A binder for this site, on SH2 domain-containing adapter protein F, faces a problem of mixed chemistry. Arginines and lysines sit close to greasy methionines, with polar loops around them. Burying the nonpolar groups releases water favorably, but any charge or backbone amide buried along with them needs a new partner.

Target sequence: MGGLDSEGPGRDVLFLSLILSWYHGAISRTDAENLLRLCKEASYLVRNSETSKNDFSLSLKSSQGFMHMKLSRTKEHKYVLGQNSPPFSSVPEIVHHYASRKLPIKGAEHMSLLYPVAIRTL

Starting binder, a nanobody: QVQLVESGGGVVQPGRSLRLSCAASGSISSINVMGWYRQAPGKQRELVASIEKKNGKTNYADSVKGRFTISRDNSKNTMYLQMNSLKPEDTAVYYCYASPFGGVIFEDSSDYKYWGQGTQVTVSS

Folding the sequences together gives this model.
Amino acid sequence: MGGLDSEGPGRDVLFLSLILSWYHGAISRTDAENLLRLCKEASYLVRNSETSKNDFSLSLKSSQGFMHMKLSRTKEHKYVLGQNSPPFSSVPEIVHHYASRKLPIKGAEHMSLLYPVAIRTL
Amino acid sequence: QVQLVESGGGVVQPGRSLRLSCAASGSISSINVMGWYRQAPGKQRELVASIEKKNGKTNYADSVKGRFTISRDNSKNTMYLQMNSLKPEDTAVYYCYASPFGGVIFEDSSDYKYWGQGTQVTVSS
């Protein structure tokens, strides 16, 4: 299973929808900000990158405003959050890892990915 | 508000060196990282090097490792980029940037809050 490969197991749909509820697909940066505007600090979602087809964006509410960070795909088909994270096999693993650990980001070390913003039916 | 002023660009022959400077002023206590992006004609800005304010940790693009060195003088709030063994492909406008967040790659360059005006580096034979 790659980054956000939706061709995953059909029999685990309920579990995957719980894990991937924070994935919003092709919504814009502005749409992500509108969803996060009234959310508390450490609320987040993942969406497709507007600037790179193979990357994703992690949109996070902080006390200083919105942060839109790349989840970058490496040559080895792994994913990283910036320059200080280890490589992970998938974006869900990054999200899981930083749900219980502080972000590897100077200036945001007090934060974790605590409150997923669930996808809404359009 | 943070202001960044670059200097030290110019025209040099391949194999020569330049040192870029970036002086920071204003509300600099909130800044945790400074660095350099460059933009060649017709290309997107690319990260060249960064340095974290507190621990001095540096990061470099693969294309410049071993040739470029980033450093800071905290007493003067000035960052430097020593560029050795310059190649024609290093020709670009070099932009100083500053951010309250280090170790992150933002989706868009505008997310790095503060930018200088840029300084031209031209490497030609």

Residues are numbered sequentially along each chain, without an antibody numbering scheme. All structures here are modeled, so read every effect on binding as a prediction. Each variant is built on the baseline, the best design so far, and compared with it.

## Variant 1: positions 102 and 104

Gly102 to Ala with Val104 to Ser, both in the binder's CDR3, is predicted to be strongly unfavorable. In the baseline, Gly102 shares a backbone hydrogen bond with target Lys106, and Val104 rests against target Met69 and Ile105. The variant cannot be placed reliably on the target. Serine plausibly suits that greasy patch poorly, but this pair cannot separate the two effects.

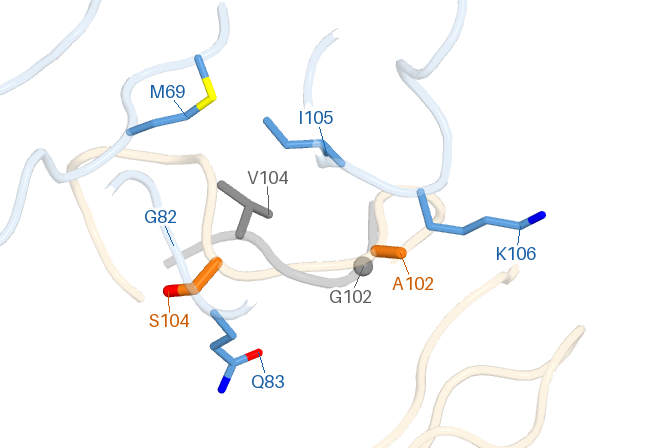
Gly102 to Ala and Val104 to Ser, overlaid on the earlier pose near target Met69, Ile105 and Lys106, with old side chains gray, new ones orange and target residues blue. Only one of the repeated predictions is pictured each time, with dashes for its possible hydrogen bonds; the text goes by what most predictions agree on, which may be fewer bonds.

## Variant 2: position 112

In a word, the prediction for Tyr112 to Phe is "better". This CDR3 tyrosine has no consistent contact, whereas phenylalanine lies against target Gln64, Gly65, Phe66 and Met67. Without a hydroxyl to keep hydrated, the ring presumably settles more easily onto this partly nonpolar surface. Phe112 joins the baseline.

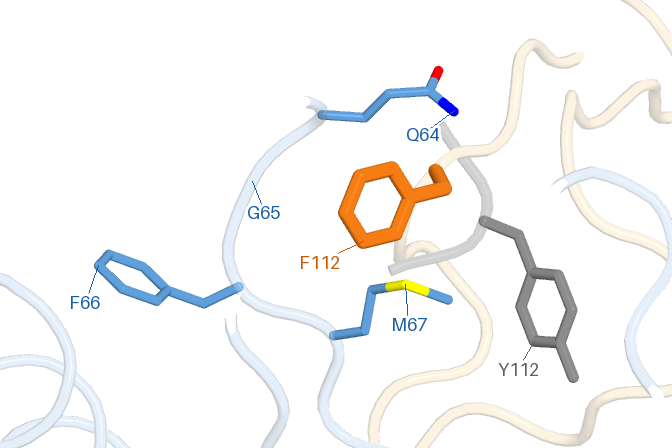
Tyr112 to Phe beside target Gln64, Gly65, Phe66 and Met67.

## Variant 3: position 100

The computed consequence of Pro100 to Lys is greatly weakened binding. The CDR3 proline only grazes target Gln64, Lys106 and Gly107, yet the variant has no dependable bound structure. Such light contacts do not explain the loss; in this sequence context, proline may help shape the loop.

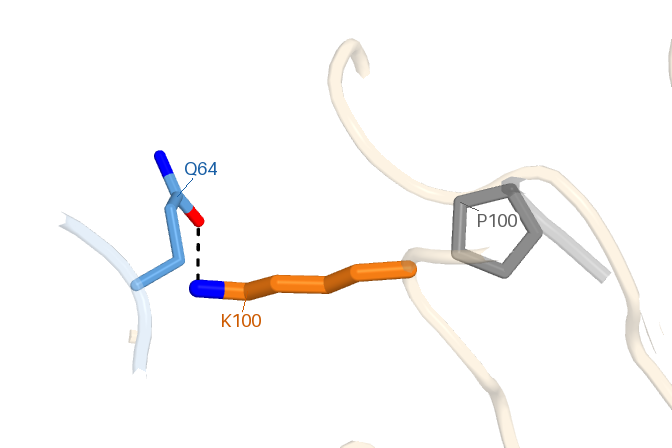
Pro100 to Lys near target Gln64.

## Variant 4: positions 59 and 106

Asn59 to Asp with Phe106 to Leu is classed as sharply lowering predicted affinity. Binder Asn59, in CDR2, leans on target Gln83, while binder Phe106, in CDR3, covers target Met67 and Met69. No convincing complex emerges. Methionines pair well with aromatic faces, so losing the ring could be costly, but so could the new charge.

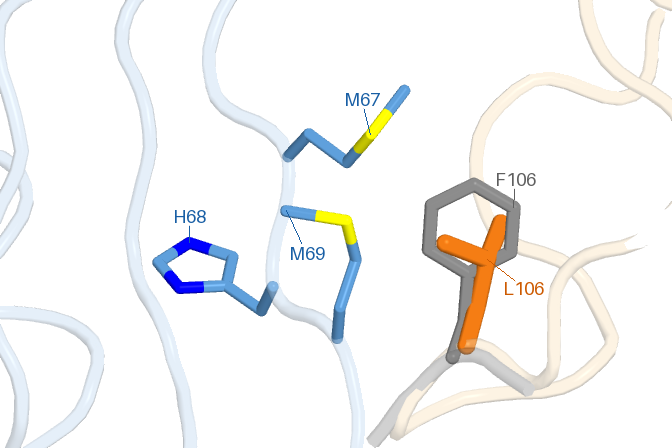
Phe106 to Leu beside target Met67, His68 and Met69.

## Variant 5: position 111

Asp111 to Gly likely makes a far poorer binder than the baseline, by prediction. The CDR3 aspartate forms a salt bridge with Arg29, on a target helix. Glycine removes the charge and loosens the backbone, and either effect could explain why the binding mode becomes uncertain.

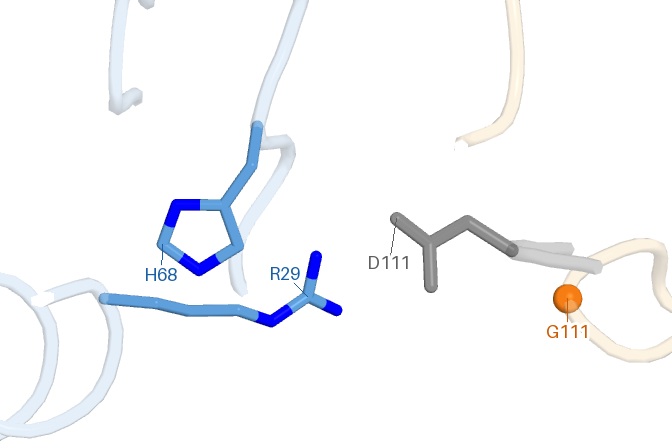
Asp111 to Gly, overlaid on the earlier pose near target Arg29 and His68.

## Variant 6: positions 101 and 104

Phe101 to Met with Val104 to Tyr is modeled as highly unfavorable. Binder Phe101, in CDR3, nestles among target Gln64, Met67, Ile105, Gly107 and Ala108, and binder Val104 meets target Met69 and Ile105. The variant finds no trustworthy placement. Both replacements can make nonpolar contacts, which suggests that shape matters too, though neither can be blamed individually.

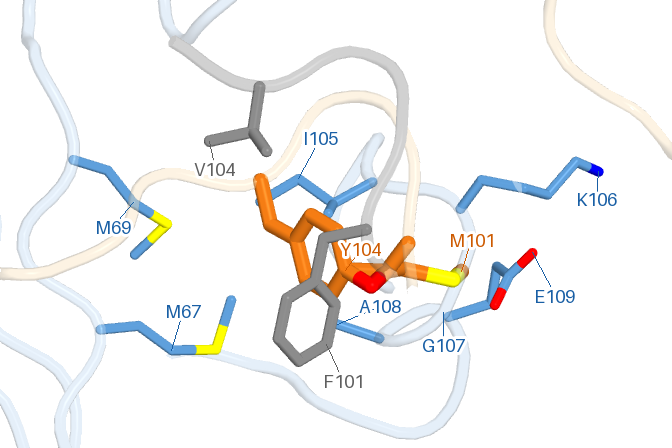
Phe101 to Met and Val104 to Tyr, overlaid on the earlier pose near target Met67, Met69 and Ile105.

## Variant 7: positions 55 and 103

The short verdict on Asn55 to Ile with Gly103 to Leu is "much worse" in the prediction. Binder Asn55, in CDR2, merely brushes target Lys106, while Gly103, in CDR3, hydrogen-bonds backbone to backbone with target Gln83. The variant's position on the target is unresolved. Leucine may crowd that close approach, although the isoleucine could also contribute.

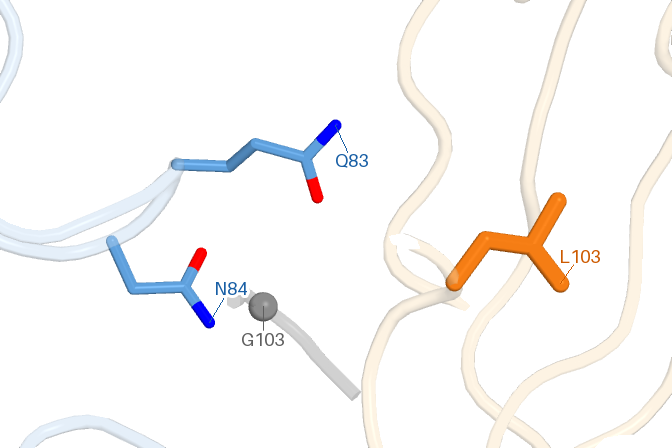
Gly103 to Leu, overlaid on the earlier pose near target Gln83 and Asn84.

## Variant 8: position 101

Phe101 to Arg is expected to weaken binding severely. The ring's contacts around target Met67, Ile105 and Ala108 give way to no reliable complex. Arginine would bring a charge into largely nonpolar surroundings near target Lys106. With this substitution made alone, we can infer that the ring's fit is important.

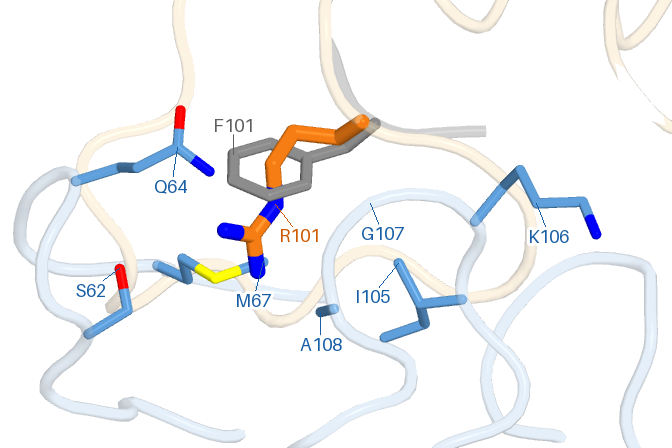
Phe101 to Arg, overlaid on the earlier pose near target Met67, Ile105, Lys106 and Ala108.

## Variant 9: positions 103 and 112

Gly103 to Leu with Phe112 to Leu ranks as strongly affinity-lowering in the model. The substitutions affect the backbone link to target Gln83 and the ring lying along target Gln64 to Met67, and no credible arrangement results. Leu103 has now appeared in two poor variants, making it a suspect, but Leu112 is never tested alone.

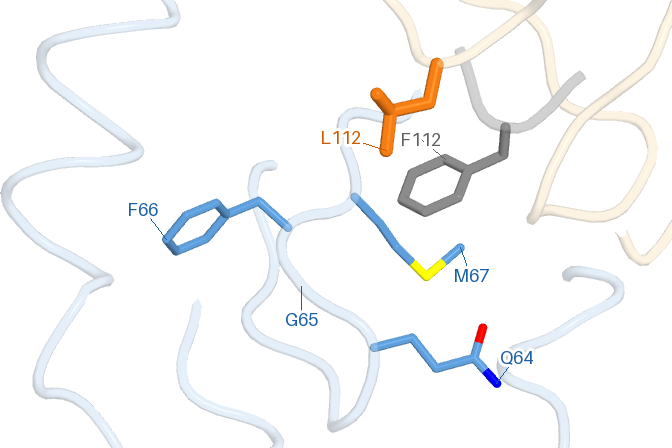
Phe112 to Leu beside target Gln64, Gly65, Phe66 and Met67.

## Variant 10: position 105

With Ile105 to Met in CDR3, predicted binding is about on par with the baseline. Methionine keeps the backbone hydrogen bond and side-chain contact with target Lys70, losing the contact with target Gln83. The backbone pairing probably matters more than the exact side-chain shape. The baseline retains isoleucine.

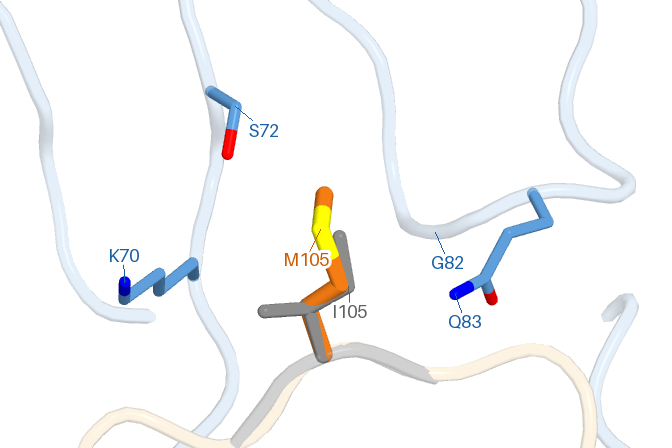
Ile105 to Met near target Lys70 and Gln83.

## Variant 11: position 102

Gly102 to Ala, on its own, is computed to be favorable. Alanine preserves the backbone hydrogen bond to target Lys106 and adds a contact with that residue through its methyl group. It may also stiffen the loop. This points to Ser104 as the likely problem in variant 1. Ala102 is carried forward.

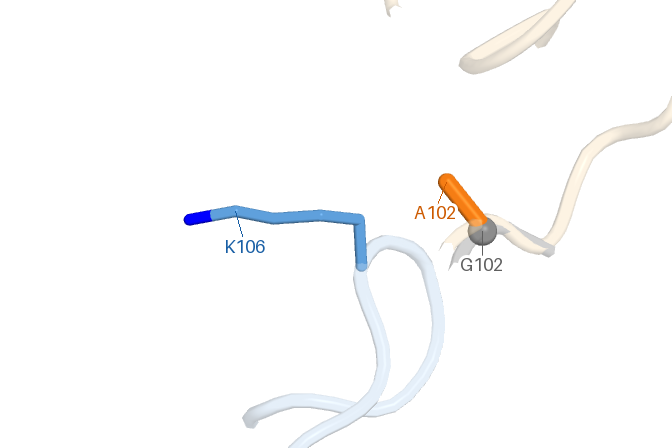
Gly102 to Ala beside target Lys106.

## Variant 12: position 103

Summed up briefly, Gly103 to Ser is predicted to be far worse. Glycine pairs with the backbone of target Gln83, but with serine the complex is no longer well defined. Since even a small side chain does this, the position probably needs glycine's tight fit or unusual backbone angles.

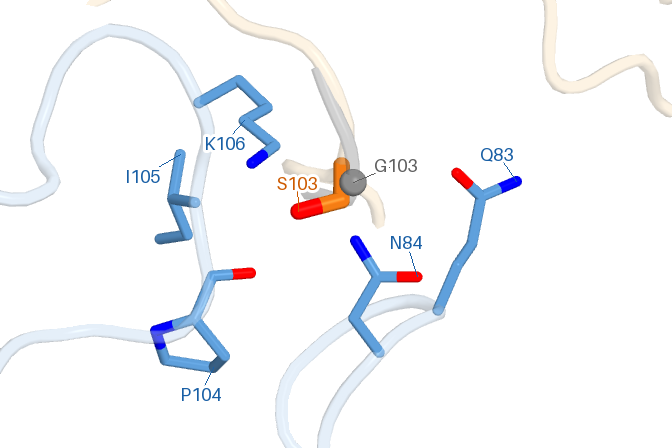
Gly103 to Ser, overlaid on the earlier pose near target Gln83, Asn84 and Ile105.

## Variant 13: positions 54 and 100

The modeled consequence of Lys54 to Gly with Pro100 to Lys is strengthened binding. Binder position 54, in CDR2, has no stable contact before or after, but Lys100 now hydrogen-bonds to target Gln64. CDR2 gains hydrogen bonds too: Glu52 to target Asn84, Lys53 through its backbone to target Lys106, and Lys57 to the backbone of target Gln83. Meanwhile, binder Glu107 loses its salt bridges to target Arg29 and Arg47, and binder Ile105 leaves target Gly82.

Lys100 fared badly in variant 3, so context matters. Gly54 may let CDR2 adjust or offset the added charge, and Ala102 is also new since then. Both substitutions enter the baseline.

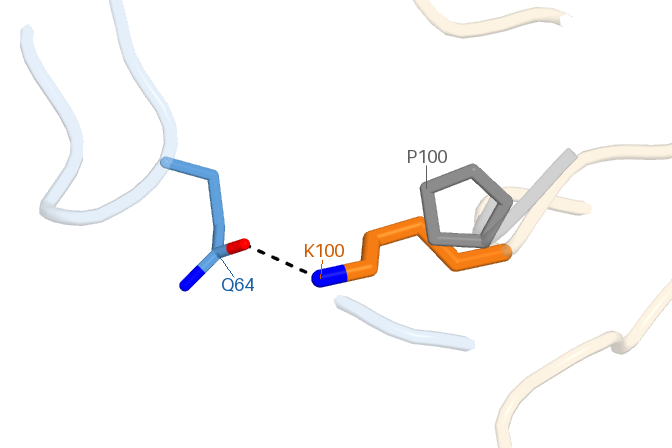
Pro100 to Lys beside target Gln64.

## Variant 14: positions 32 and 33

Asn32 to Lys with Val33 to Ala, in CDR1, is marked as lowering predicted affinity. Lys32 extends the asparagine's contact with target Lys106 to Gly107, position 33 stays out of steady contact, and binder Phe112 loses touch with target Gln64. Repulsion between the lysines, or weaker loop support from alanine, could outweigh the added contact.

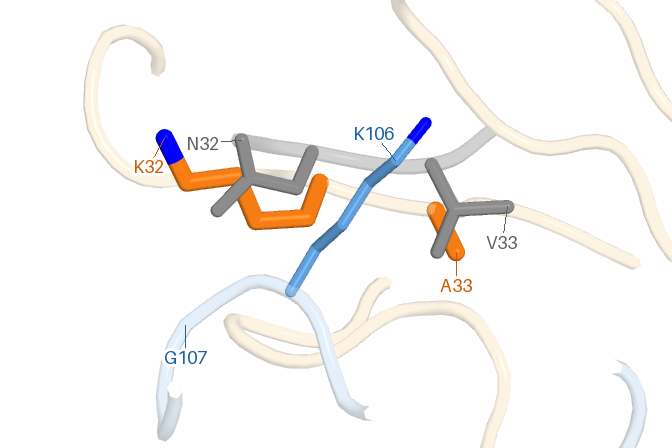
Asn32 to Lys and Val33 to Ala near target Lys106 and Gly107.

## Variant 15: position 113

Lys113 to Ala in CDR3 is expected to bind far more poorly than the baseline. Neither residue touches the target consistently, so direct contacts do not explain this. Elsewhere, binder Phe101 loses target Gln64, binder Phe106 loses target Met67, and binder Lys57 loses its bond to the backbone of target Gln83. New contacts, from binder Leu47 and Ser50 to target Gln83 and binder Ile105 to target Gly82, apparently do not compensate. The lysine may help position the loop.

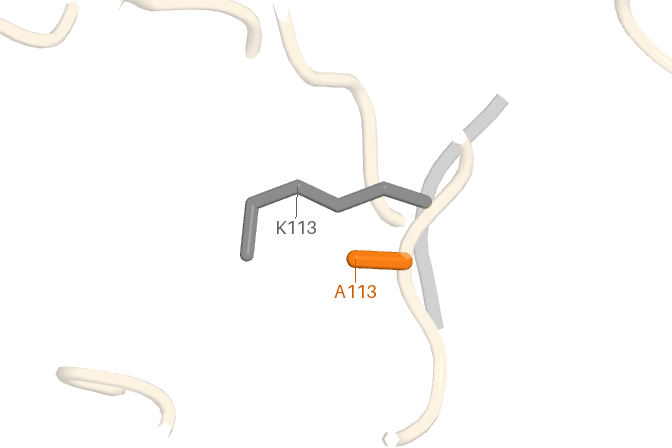
Lys113 to Ala, with no target residue close enough to be drawn.

## The resulting design

Variant 13 is the best overall, carrying Lys54 to Gly, Pro100 to Lys, Gly102 to Ala and Tyr112 to Phe. It is predicted to bind far better than the start, with a confidently modeled interface.

Final sequence: QVQLVESGGGVVQPGRSLRLSCAASGSISSINVMGWYRQAPGKQRELVASIEKGNGKTNYADSVKGRFTISRDNSKNTMYLQMNSLKPEDTAVYYCYASKFAGVIFEDSSDFKYWGQGTQVTVSS

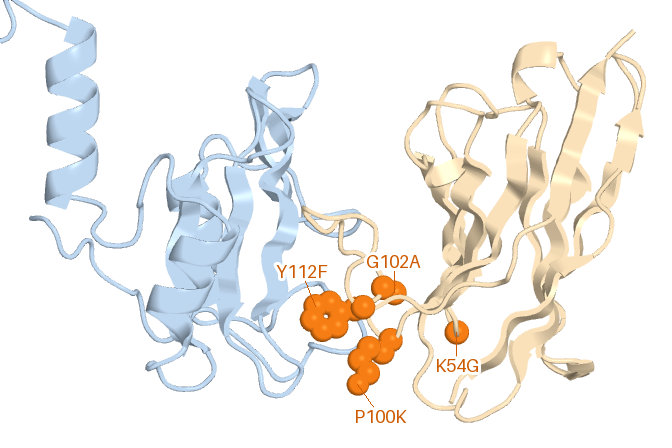
The final complex, with the target pale blue, the binder pale orange and side chains that differ from the start as orange spheres.

The predictions favor a CDR3 that pairs its backbone with target His68, Lys70, Gln83 and Lys106 while covering the region around target Met67, Met69 and Ile105. On the binder, that means phenylalanine at 101 and 112, and probably Val104 and Phe106, whose replacements were tested only in pairs. Position 102 prefers alanine, 103 needs glycine, and 105 accepts isoleucine or methionine.

Among the polar contacts, the models favor binder Asp111 facing target Arg29 and CDR2 hydrogen bonds to target Gln83 and Asn84. Binder Glu107 ends up bonded to the target's Ser49 to Thr51 loop, and Lys100 is favored only in the company of Gly54 and Ala102. Avoid a positive charge at binder position 101, a side chain at 103, and removal of Asp111 or Lys113, even though the latter makes no steady contact with the target.